The target is the TNase-like domain-containing protein from Gammaproteobacteria: MFKTHPLNTLFLSLIVSTKACFGEESLPVFARVVSVYDGDTFRVDIESWPRFLGKDLPIRVKGVDTPEMKGKCLLERKKAREAKEYTTYFLKSSKTVTLSNLERGKFFRVLADVEVAGRNLSRELIERELGVPY
The 92-residue starting binder, which serves as the first parent: SEARRRRVKREAKNLKKELRRLLKHVKEYIKDKIKEGGDKKELLALLKELKKEVKDAMKKVDKMEKAGKSGDEINDYAMNAHAKVQAKAAKI

Structure prediction before any mutation:
Amino acid sequence: MFKTHPLNTLFLSLIVSTKACFGEESLPVFARVVSVYDGDTFRVDIESWPRFLGKDLPIRVKGVDTPEMKGKCLLERKKAREAKEYTTYFLKSSKTVTLSNLERGKFFRVLADVEVAGRNLSRELIERELGVPY
Amino acid sequence: SEARRRRVKREAKNLKKELRRLLKHVKEYIKDKIKEGGDKKELLALLKELKKEVKDAMKKVDKMEKAGKSGDEINDYAMNAHAKVQAKAAKI
């Protein structure tokens, strides 16, 4: 799909034009957390974007893979809960979260670098052994 | 395999949910444009068109899943349909 001509062309008319309307894609975007699914996945509202683009947006944290909530063993599930708890704590430590280097992933997810107050979530998770480098 | 069919079925359900979320936010966006003085008749006609596109896409996702299409094929279709709806909304 993303290798096909129509979706790459729509990048200019939709994804790129959204970024062009709000600035270059390299600029950080400020978001408000709506919900946290697990350690590396959560949803946000980007109020500076039109609702059809920025409301209920699923974010996948770049650079880290956290344990699955439905893992096969008790240790994995325990680590998954700990990762989710830490991510929730991290994201809620400020009213807004900074997203950068946005990319479109599968299942409508947006891959992003995630920061709060200069701290990178991926790095914090890895340092605490709650996720592994991706 | 049976595990793959179960995964694809779950993925198709989630893709339809995201299509429904899109329609909800498009409806809200169109309501805002009408409130801001946009042409109500024209905007409601567009909303009706977009509602049909989303519902048809959801039906197609179901049809593809029942026909045994792969998760990637279904994802590619759903993401393309979603992007087309967003592109039409962006022209408002």
Everything that follows is computed, not measured: the structures are models, and a score from a structure prediction model, not a laboratory assay, settles each outcome.

Trial 1 looks at Ala83, on the binder's helix 3, which only grazes the target's Leu7. The mutation is Ala83Ile, exchanging a very small side chain for a bulkier, branched, greasy one. Does extra hydrophobic bulk help here?

Result: predicted affinity hardly moves, and the parent stays. Ile83 now rests against the target's Arg104, and the modelled pose shifts. A likely reading is that a greasy side chain beside a charged one gains little.

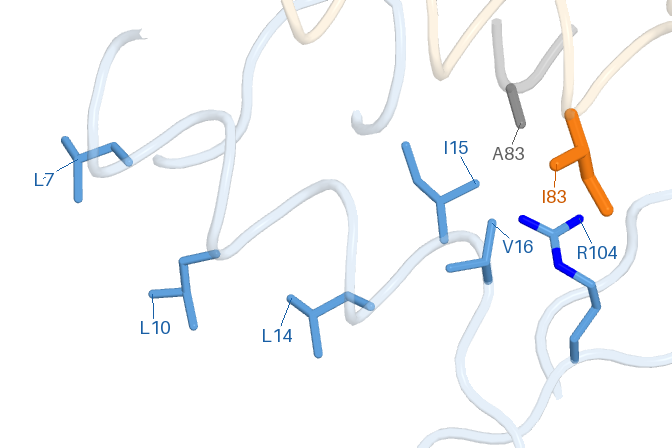
Ala83Ile on binder helix 3, with target residues Leu7, Leu10, Leu14, Ile15, Val16 and Arg104; old side chain gray, new one orange, target blue. Throughout, dashed lines are the polar contacts of just the one model drawn; the discussion ignores those that don't recur across predictions.

Trial 2 moves to helix 1, where the binder's Glu28 lies against the target's Arg51 and forms a salt bridge with it. The mutation is Glu28Tyr. Can an aromatic ring stand in for a negative charge beside an arginine?

Result: the calculation sees no clear difference, so the parent is kept. Tyr28 still lies against Arg51, but the salt bridge is gone and the pose shifts. Perhaps the ring's contact with Arg51 makes up for the lost charge pairing.

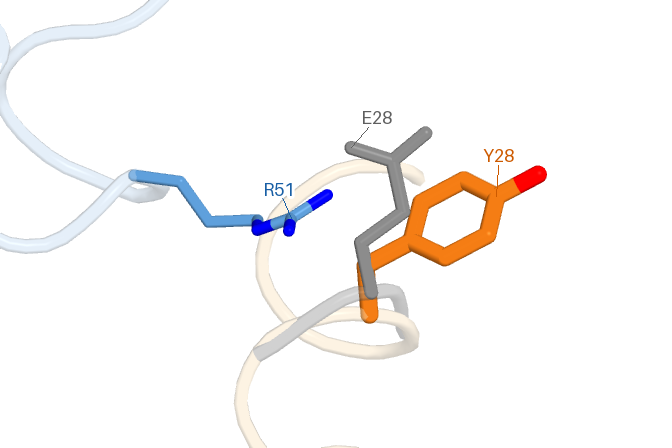
Glu28Tyr on binder helix 1, beside the target's Arg51.

Trial 3 stays on helix 1, at Glu11, which sits against Phe107 in a target loop. The mutation is Glu11Asp: the same negative charge on a shorter side chain. Does the length matter?

Result: the complex is predicted to be about as stable as before, and the parent remains. Asp11 keeps its contact with Phe107. Since charge and contact both survive, a small effect is unsurprising.

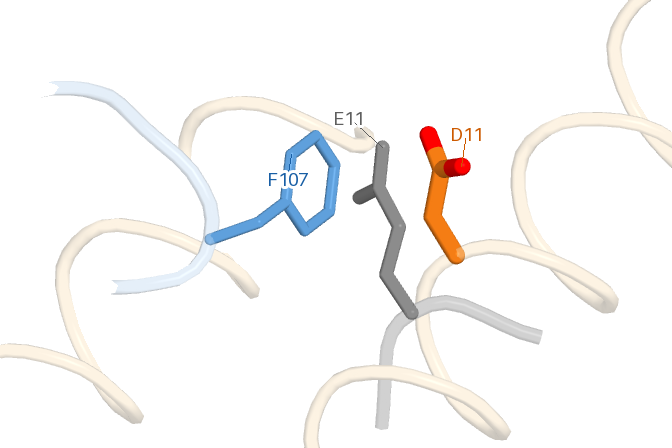
Glu11Asp on binder helix 1, beside the target's Phe107.

In trial 4 the residue is the binder's Arg21, on helix 1. It lies against the target's Arg43, a neighbor of like charge, and makes a salt bridge with the target's Asp56. The mutation is Arg21Gln, which removes the positive charge but keeps a polar side chain. Which counts for more, relief from Arg43 or the pairing with Asp56?

Result: Arg21Gln is disfavored by the calculation, and the parent stays. Gln21 only skims Arg43 and Asp56. The lost salt bridge may contribute, but these contacts alone do not settle the cause.

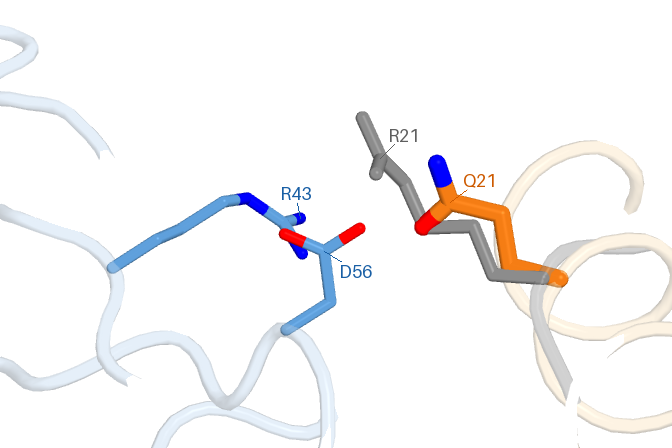
Arg21Gln on binder helix 1, with the target's Arg43 and Asp56.

Trial 5 turns to His25, on the same helix, which rests against the target's Arg51 and Lys55. The mutation is His25Ser, replacing an aromatic ring with a small hydroxyl-bearing side chain. Is the ring doing useful work between two positively charged residues?

Result: the mutation is expected to reduce affinity, so the parent is retained. Ser25 makes only slight contact with Arg51 and Phe52, and the pose shifts. Serine is probably too small to fill the space the ring occupied.

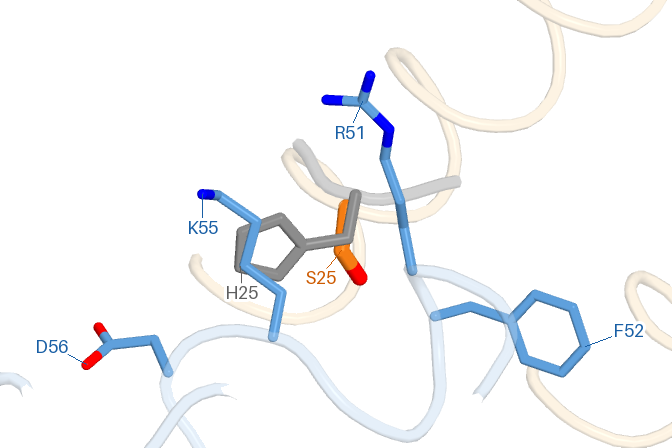
His25Ser on binder helix 1, with the target's Arg51, Phe52, Lys55 and Asp56.

Trial 6 crosses to helix 3 and the binder's Gln86. Its side chain hydrogen-bonds to the backbone of the target's Phe52 and lies against Phe52 and Leu53. The mutation is Gln86Met, similar in length but without the amide. With two greasy neighbors, is methionine the better match?

Result: predicted affinity falls, and the parent stays. Met86 still touches Phe52, but the hydrogen bond and the Leu53 contact are gone. The pose shifts, and His25, Tyr29 and Asn75 lose contacts with Arg51, Pro50 and Phe107 respectively. Losing the polar group is one plausible cause.

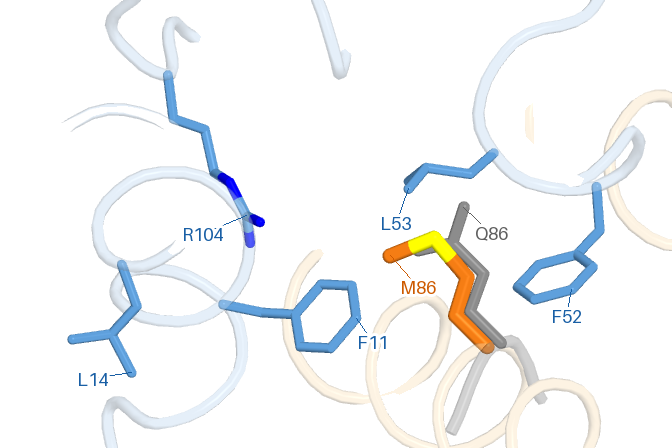
Gln86Met on binder helix 3, with the target's Phe11, Leu14, Phe52, Leu53 and Arg104.

Trial 7 goes a turn further along helix 3, to Ala89, which sits against the target's Phe52. The mutation is Ala89Met, a long, flexible, hydrophobic side chain. Does more reach improve the grip on this phenylalanine?

Result: the calculation calls it roughly even, and the parent is unchanged. Met89 still meets Phe52, but the pose shifts. Tyr29 and Glu36 gain contacts with Arg51, the latter a salt bridge, while Lys33 comes near that same positive charge. His25 loses Arg51 and Lys55, and Tyr29 loses Pro50. Gains and losses may simply offset each other.

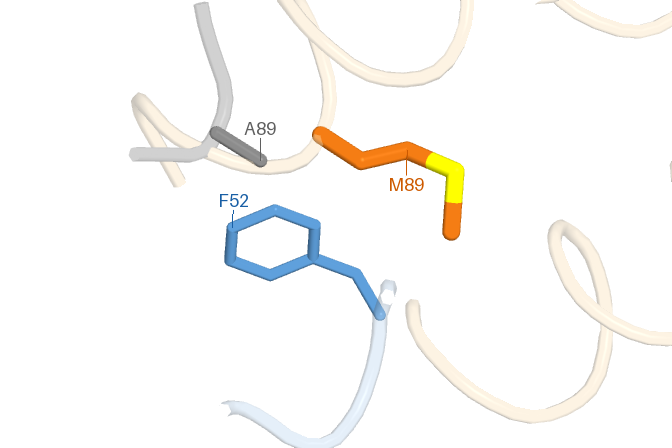
Ala89Met on binder helix 3, beside the target's Phe52.

Trial 8 returns to Ala89 and its contact with the target's Phe52, this time with Ala89Val. Valine is larger than alanine but more compact than methionine. Is a modest addition of hydrophobic bulk useful?

Result: the mutation is predicted to stabilize the complex, and Ala89Val is carried forward in the new parent. Val89 touches the same Phe52. The probable benefit is a little more greasy surface against the ring, without a long side chain to accommodate.

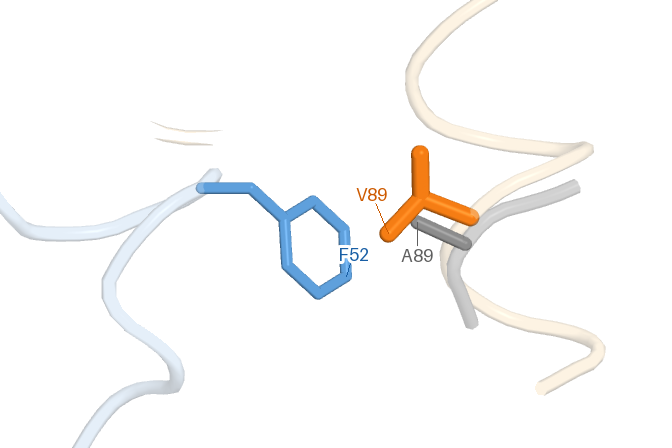
Ala89Val on binder helix 3, beside the target's Phe52.

Trial 9 tests Asn14, on helix 1 of the new parent, a residue with no lasting contact with the target. The mutation is Asn14Asp, which adds a negative charge at nearly the same size. Can a charge matter from a distance?

Result: predicted affinity is essentially level, and the parent holds. Asp14 makes no lasting contact either, though Met79 loses its contact with the target's Lys106. A residue this detached probably has little direct influence.

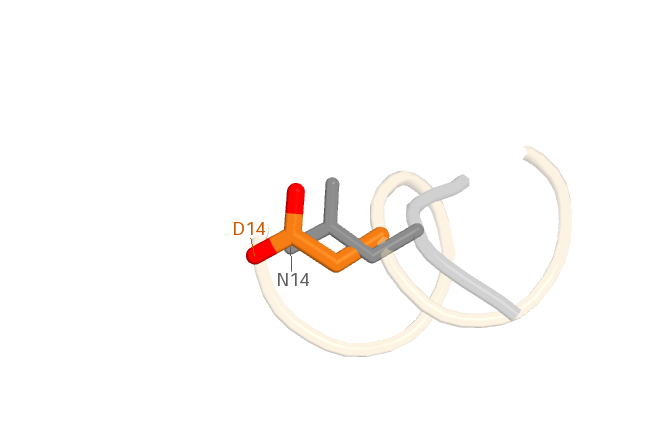
Asn14Asp on binder helix 1, with no target residue near enough to be drawn.

Trial 10 revisits His25, which in this parent lies against the target's Lys55. The mutation is His25Gly, removing the side chain altogether. How much of this position's value lies in its side chain?

Result: His25Gly is predicted to destabilize the complex, and the parent stays. Gly25 just brushes Arg51 and Phe52. As with serine, the likely problem is lost bulk; glycine also tends to loosen a helix.

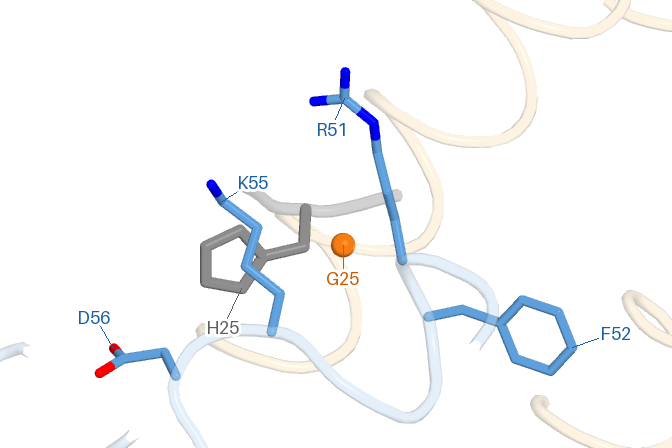
His25Gly on binder helix 1, with the target's Arg51, Phe52, Lys55 and Asp56.

Trial 11 goes back to Ala83 on helix 3, which has no lasting target contact in this parent. The mutation is Ala83Ser, small but polar. Would a hydroxyl group find a partner?

Result: no meaningful change is predicted, so the parent is kept. Ser83 finds no lasting contact, and Met79 loses its hold on the target's Lys106. The side chain is probably too short to add anything here.

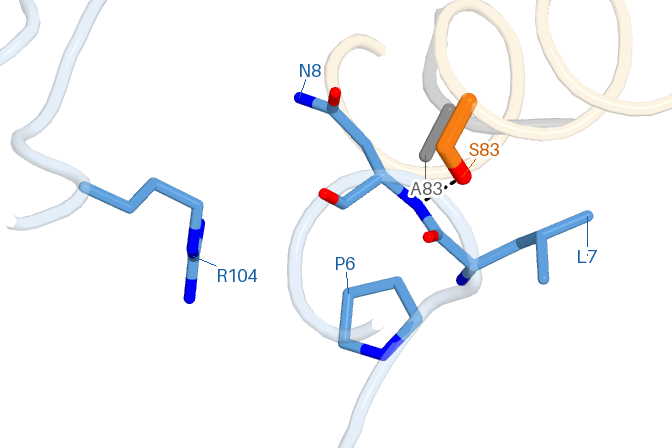
Ala83Ser on binder helix 3, with the target's Pro6, Leu7, Asn8 and Arg104.

Trial 12 keeps to that uncommitted Ala83 but tries Ala83Tyr, a large aromatic side chain with a polar tip. Can size create a contact where alanine has none?

Result: the calculation favors neither version, and the parent remains. Tyr83 does reach the target's Arg104. Elsewhere, Tyr29 and the backbone of Ala90 form hydrogen bonds with the target's Asn8. The contacts do not explain why these additions bring no predicted gain.

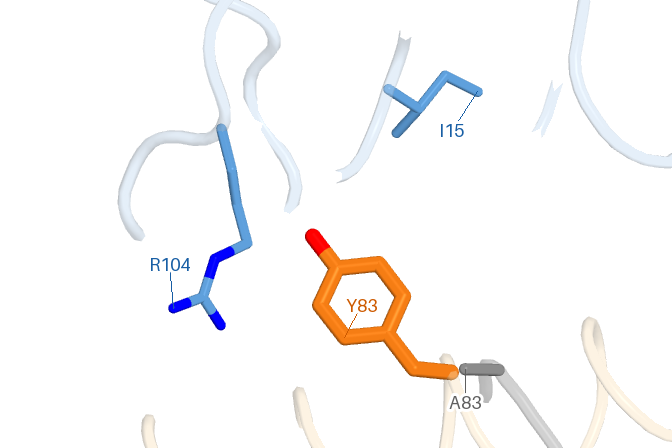
Ala83Tyr on binder helix 3, with the target's Ile15 and Arg104.

Trial 13 examines Asn75 on helix 3. It lies against the target's Lys106, and its side chain hydrogen-bonds to the backbone of Phe107. The mutation is Asn75Met, giving up polarity for hydrophobic reach. Which suits this spot better?

Result: predicted affinity stays about where it was, and so does the parent. Met75 lies against both Lys106 and Phe107, but the hydrogen bond disappears, as does Asp72's salt bridge with Lys106. Added contact with the phenylalanine may balance the polar losses.

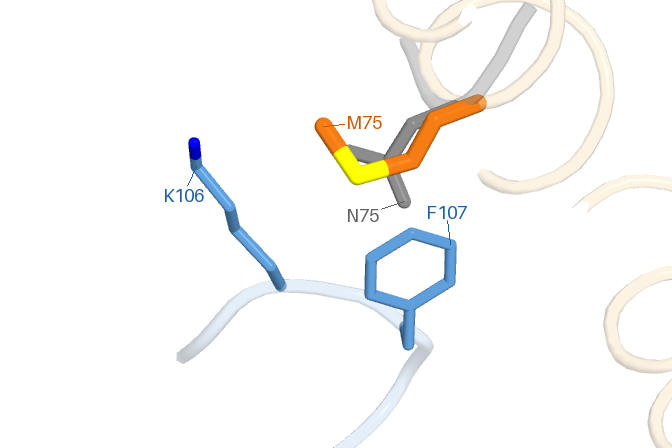
Asn75Met on binder helix 3, with the target's Lys106 and Phe107.

Trial 14 concerns Tyr29 on helix 1, whose ring lies against the target's Pro50, Arg51 and Phe52. The mutation is Tyr29Ser, which keeps a hydroxyl but drops the ring. How much rests on the aromatic part?

Result: predicted affinity decreases sharply, and the parent stays. Ser29 has only faint contact with Arg51 and Phe52, and none with Pro50. The large loss of aromatic surface is the likely reason.

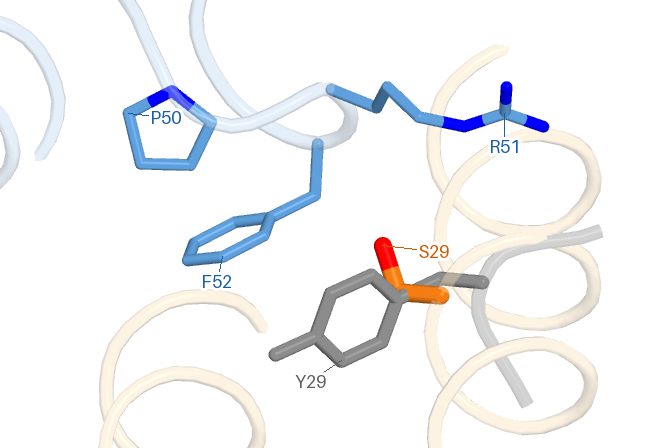
Tyr29Ser on binder helix 1, with the target's Pro50, Arg51 and Phe52.

Trial 15 returns to Gln86, still hydrogen-bonded to the backbone of the target's Phe52 and touching Phe52 and Leu53. The mutation is Gln86Phe, a bulky ring facing another ring. Could aromatic contact replace the polar one?

Result: the complex is predicted to be strongly destabilized, and the parent is retained. Phe86 touches Leu12, Phe52 and Leu53, but the hydrogen bond is lost and the pose shifts. Val26 gains Phe52 and Glu36 a salt bridge with Arg51, while Glu28, Tyr29 and Met79 lose contacts with Arg51, Pro50 and Lys106. Here too, a missing polar group may be to blame, perhaps along with excess bulk.

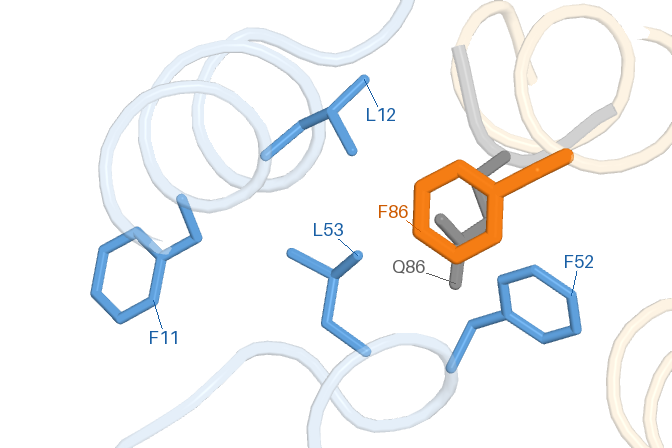
Gln86Phe on binder helix 3, with the target's Phe11, Leu12, Phe52 and Leu53.

Trial 16 reopens Arg21, which still lies against the target's Arg43 and pairs with Asp56. The mutation is Arg21Leu, hydrophobic and uncharged. Glutamine has been tried here; does leucine fare the same?

Result: this time the prediction is near neutral, and the parent is kept. Leu21 merely skims Arg43 and Asp56, much as glutamine did. Lys17 moves near Arg43, and His25 gains a hydrogen bond with Asp56, which may compensate. The two trials have different parents, so the salt bridge's worth stays uncertain.

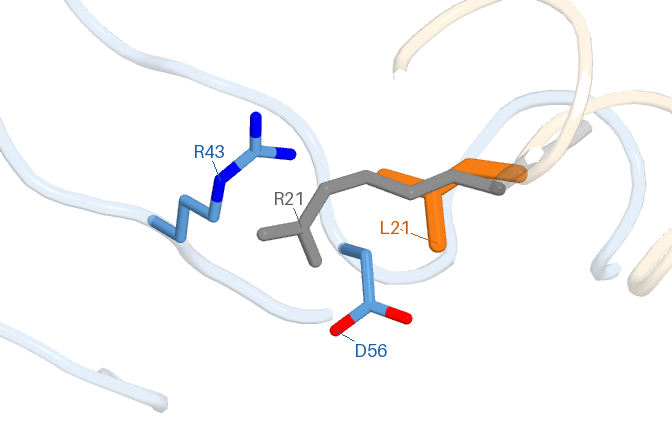
Arg21Leu on binder helix 1, with the target's Arg43 and Asp56.

Trial 17 takes Ala83, without lasting target contact, down to the minimum with Ala83Gly. Does even alanine's methyl group matter?

Result: the calculation registers no real difference, and the parent stands. Gly83 makes no lasting contact either, which fits a position with little direct role in binding.

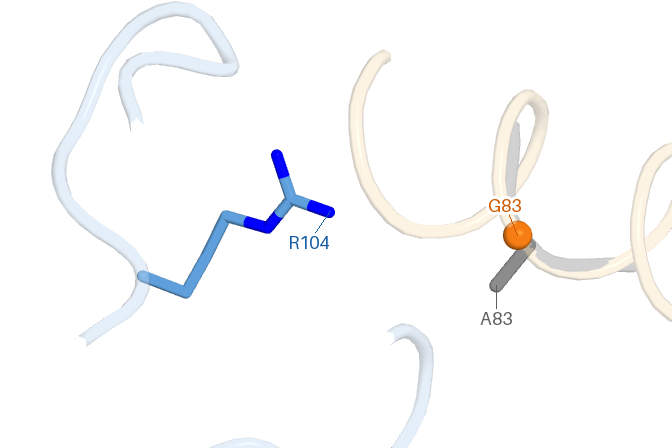
Ala83Gly on binder helix 3, beside the target's Arg104.

Trial 18 picks Leu22 on helix 1, a hydrophobic residue that only grazes the target's Phe52. The mutation is Leu22Arg, long and positively charged, in a neighborhood that includes the target's Arg43 and Asp56. Will it find partners or meet repulsion?

Result: the mutation is expected to enhance affinity by a large margin, and Leu22Arg joins Ala89Val in the new parent. Arg22's side chain hydrogen-bonds to the backbone of Lys55 and Asp56, despite the like charge of Arg43 nearby. Leu19 and Ala78 gain contact with Phe108, while Gln86 loses its hydrogen bond and Ala90 its contact with Phe52. The new polar contacts are the likeliest source of the gain.

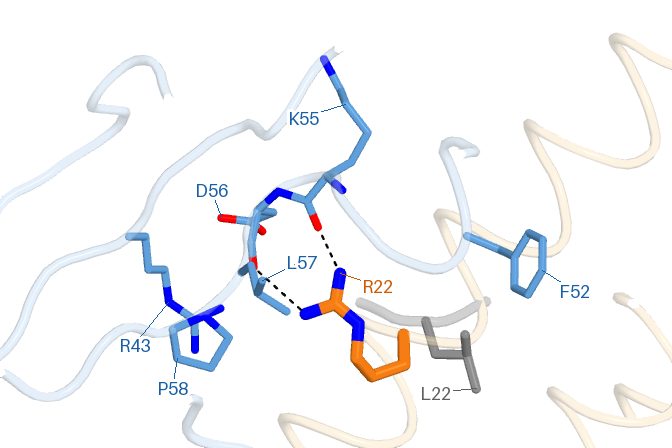
Leu22Arg on binder helix 1, with the target's Arg43, Phe52, Lys55, Asp56, Leu57 and Pro58.

Trial 19 asks about Ala78 on helix 3, which now touches the target's Phe108. The mutation is Ala78Trp, the largest side chain available. Does a broad aromatic surface suit a phenylalanine neighbor?

Result: Ala78Trp is strongly disfavored by the calculation, and the parent stays. Trp78 still touches Phe108, so contact alone does not explain the drop. Tryptophan may simply be too big for the space alanine occupies.

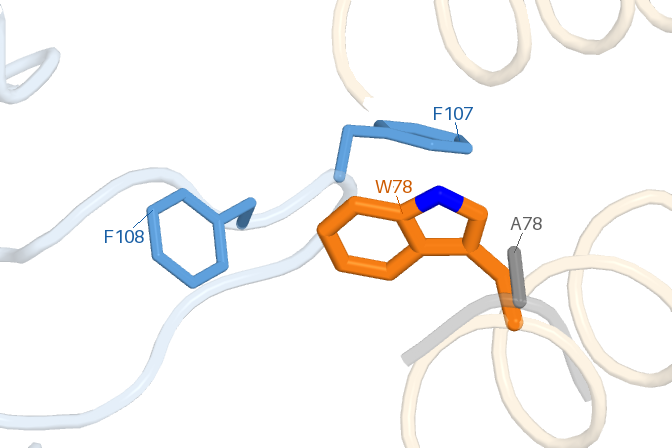
Ala78Trp on binder helix 3, with the target's Phe107 and Phe108 and the old binder laid onto the new pose.

The overall best is therefore the parent carrying Ala89Val + Leu22Arg, predicted to be far better than the start: SEARRRRVKREAKNLKKELRRRLKHVKEYIKDKIKEGGDKKELLALLKELKKEVKDAMKKVDKMEKAGKSGDEINDYAMNAHAKVQAKVAKI

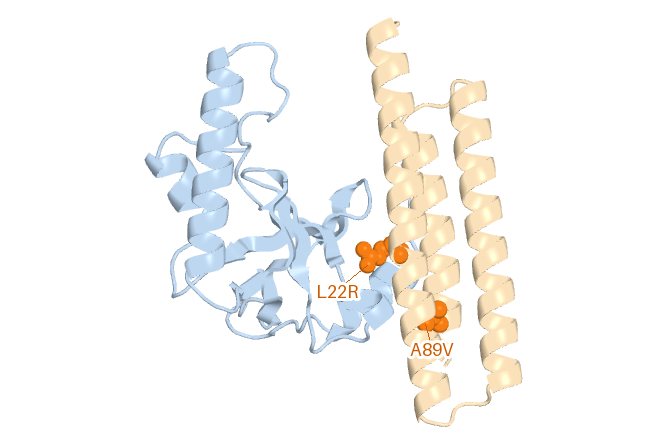
The whole final complex, target pale blue and binder pale orange, with Arg22 and Val89 as orange spheres.

What does this target want from a binder? The predictions favor two helices that share the work. On helix 1, position 29 needs a large aromatic side chain against Pro50, Arg51 and Phe52, and position 25 needs more than serine or glycine offers. Position 22 favors a long, polar arginine that can reach the backbone of Lys55 and Asp56. At position 21, arginine pairs with Asp56, but its importance is unsettled, since glutamine costs affinity and leucine does not.

On helix 3, position 89 favors compact hydrophobic bulk against Phe52: valine gains where methionine does not. Position 86 favors glutamine over methionine or phenylalanine, though its hydrogen bond is absent from the final model, so that bond cannot be the whole story. Position 78 favors a small residue near Phe108; tryptophan is one to avoid. Position 83 tolerates everything tried, and single changes at 11, 14, 28 and 75 also make little predicted difference. The broader lesson is to keep the aromatic anchor, add polar reach where backbone is accessible, and not assume that a bigger side chain or an extra contact means tighter predicted binding.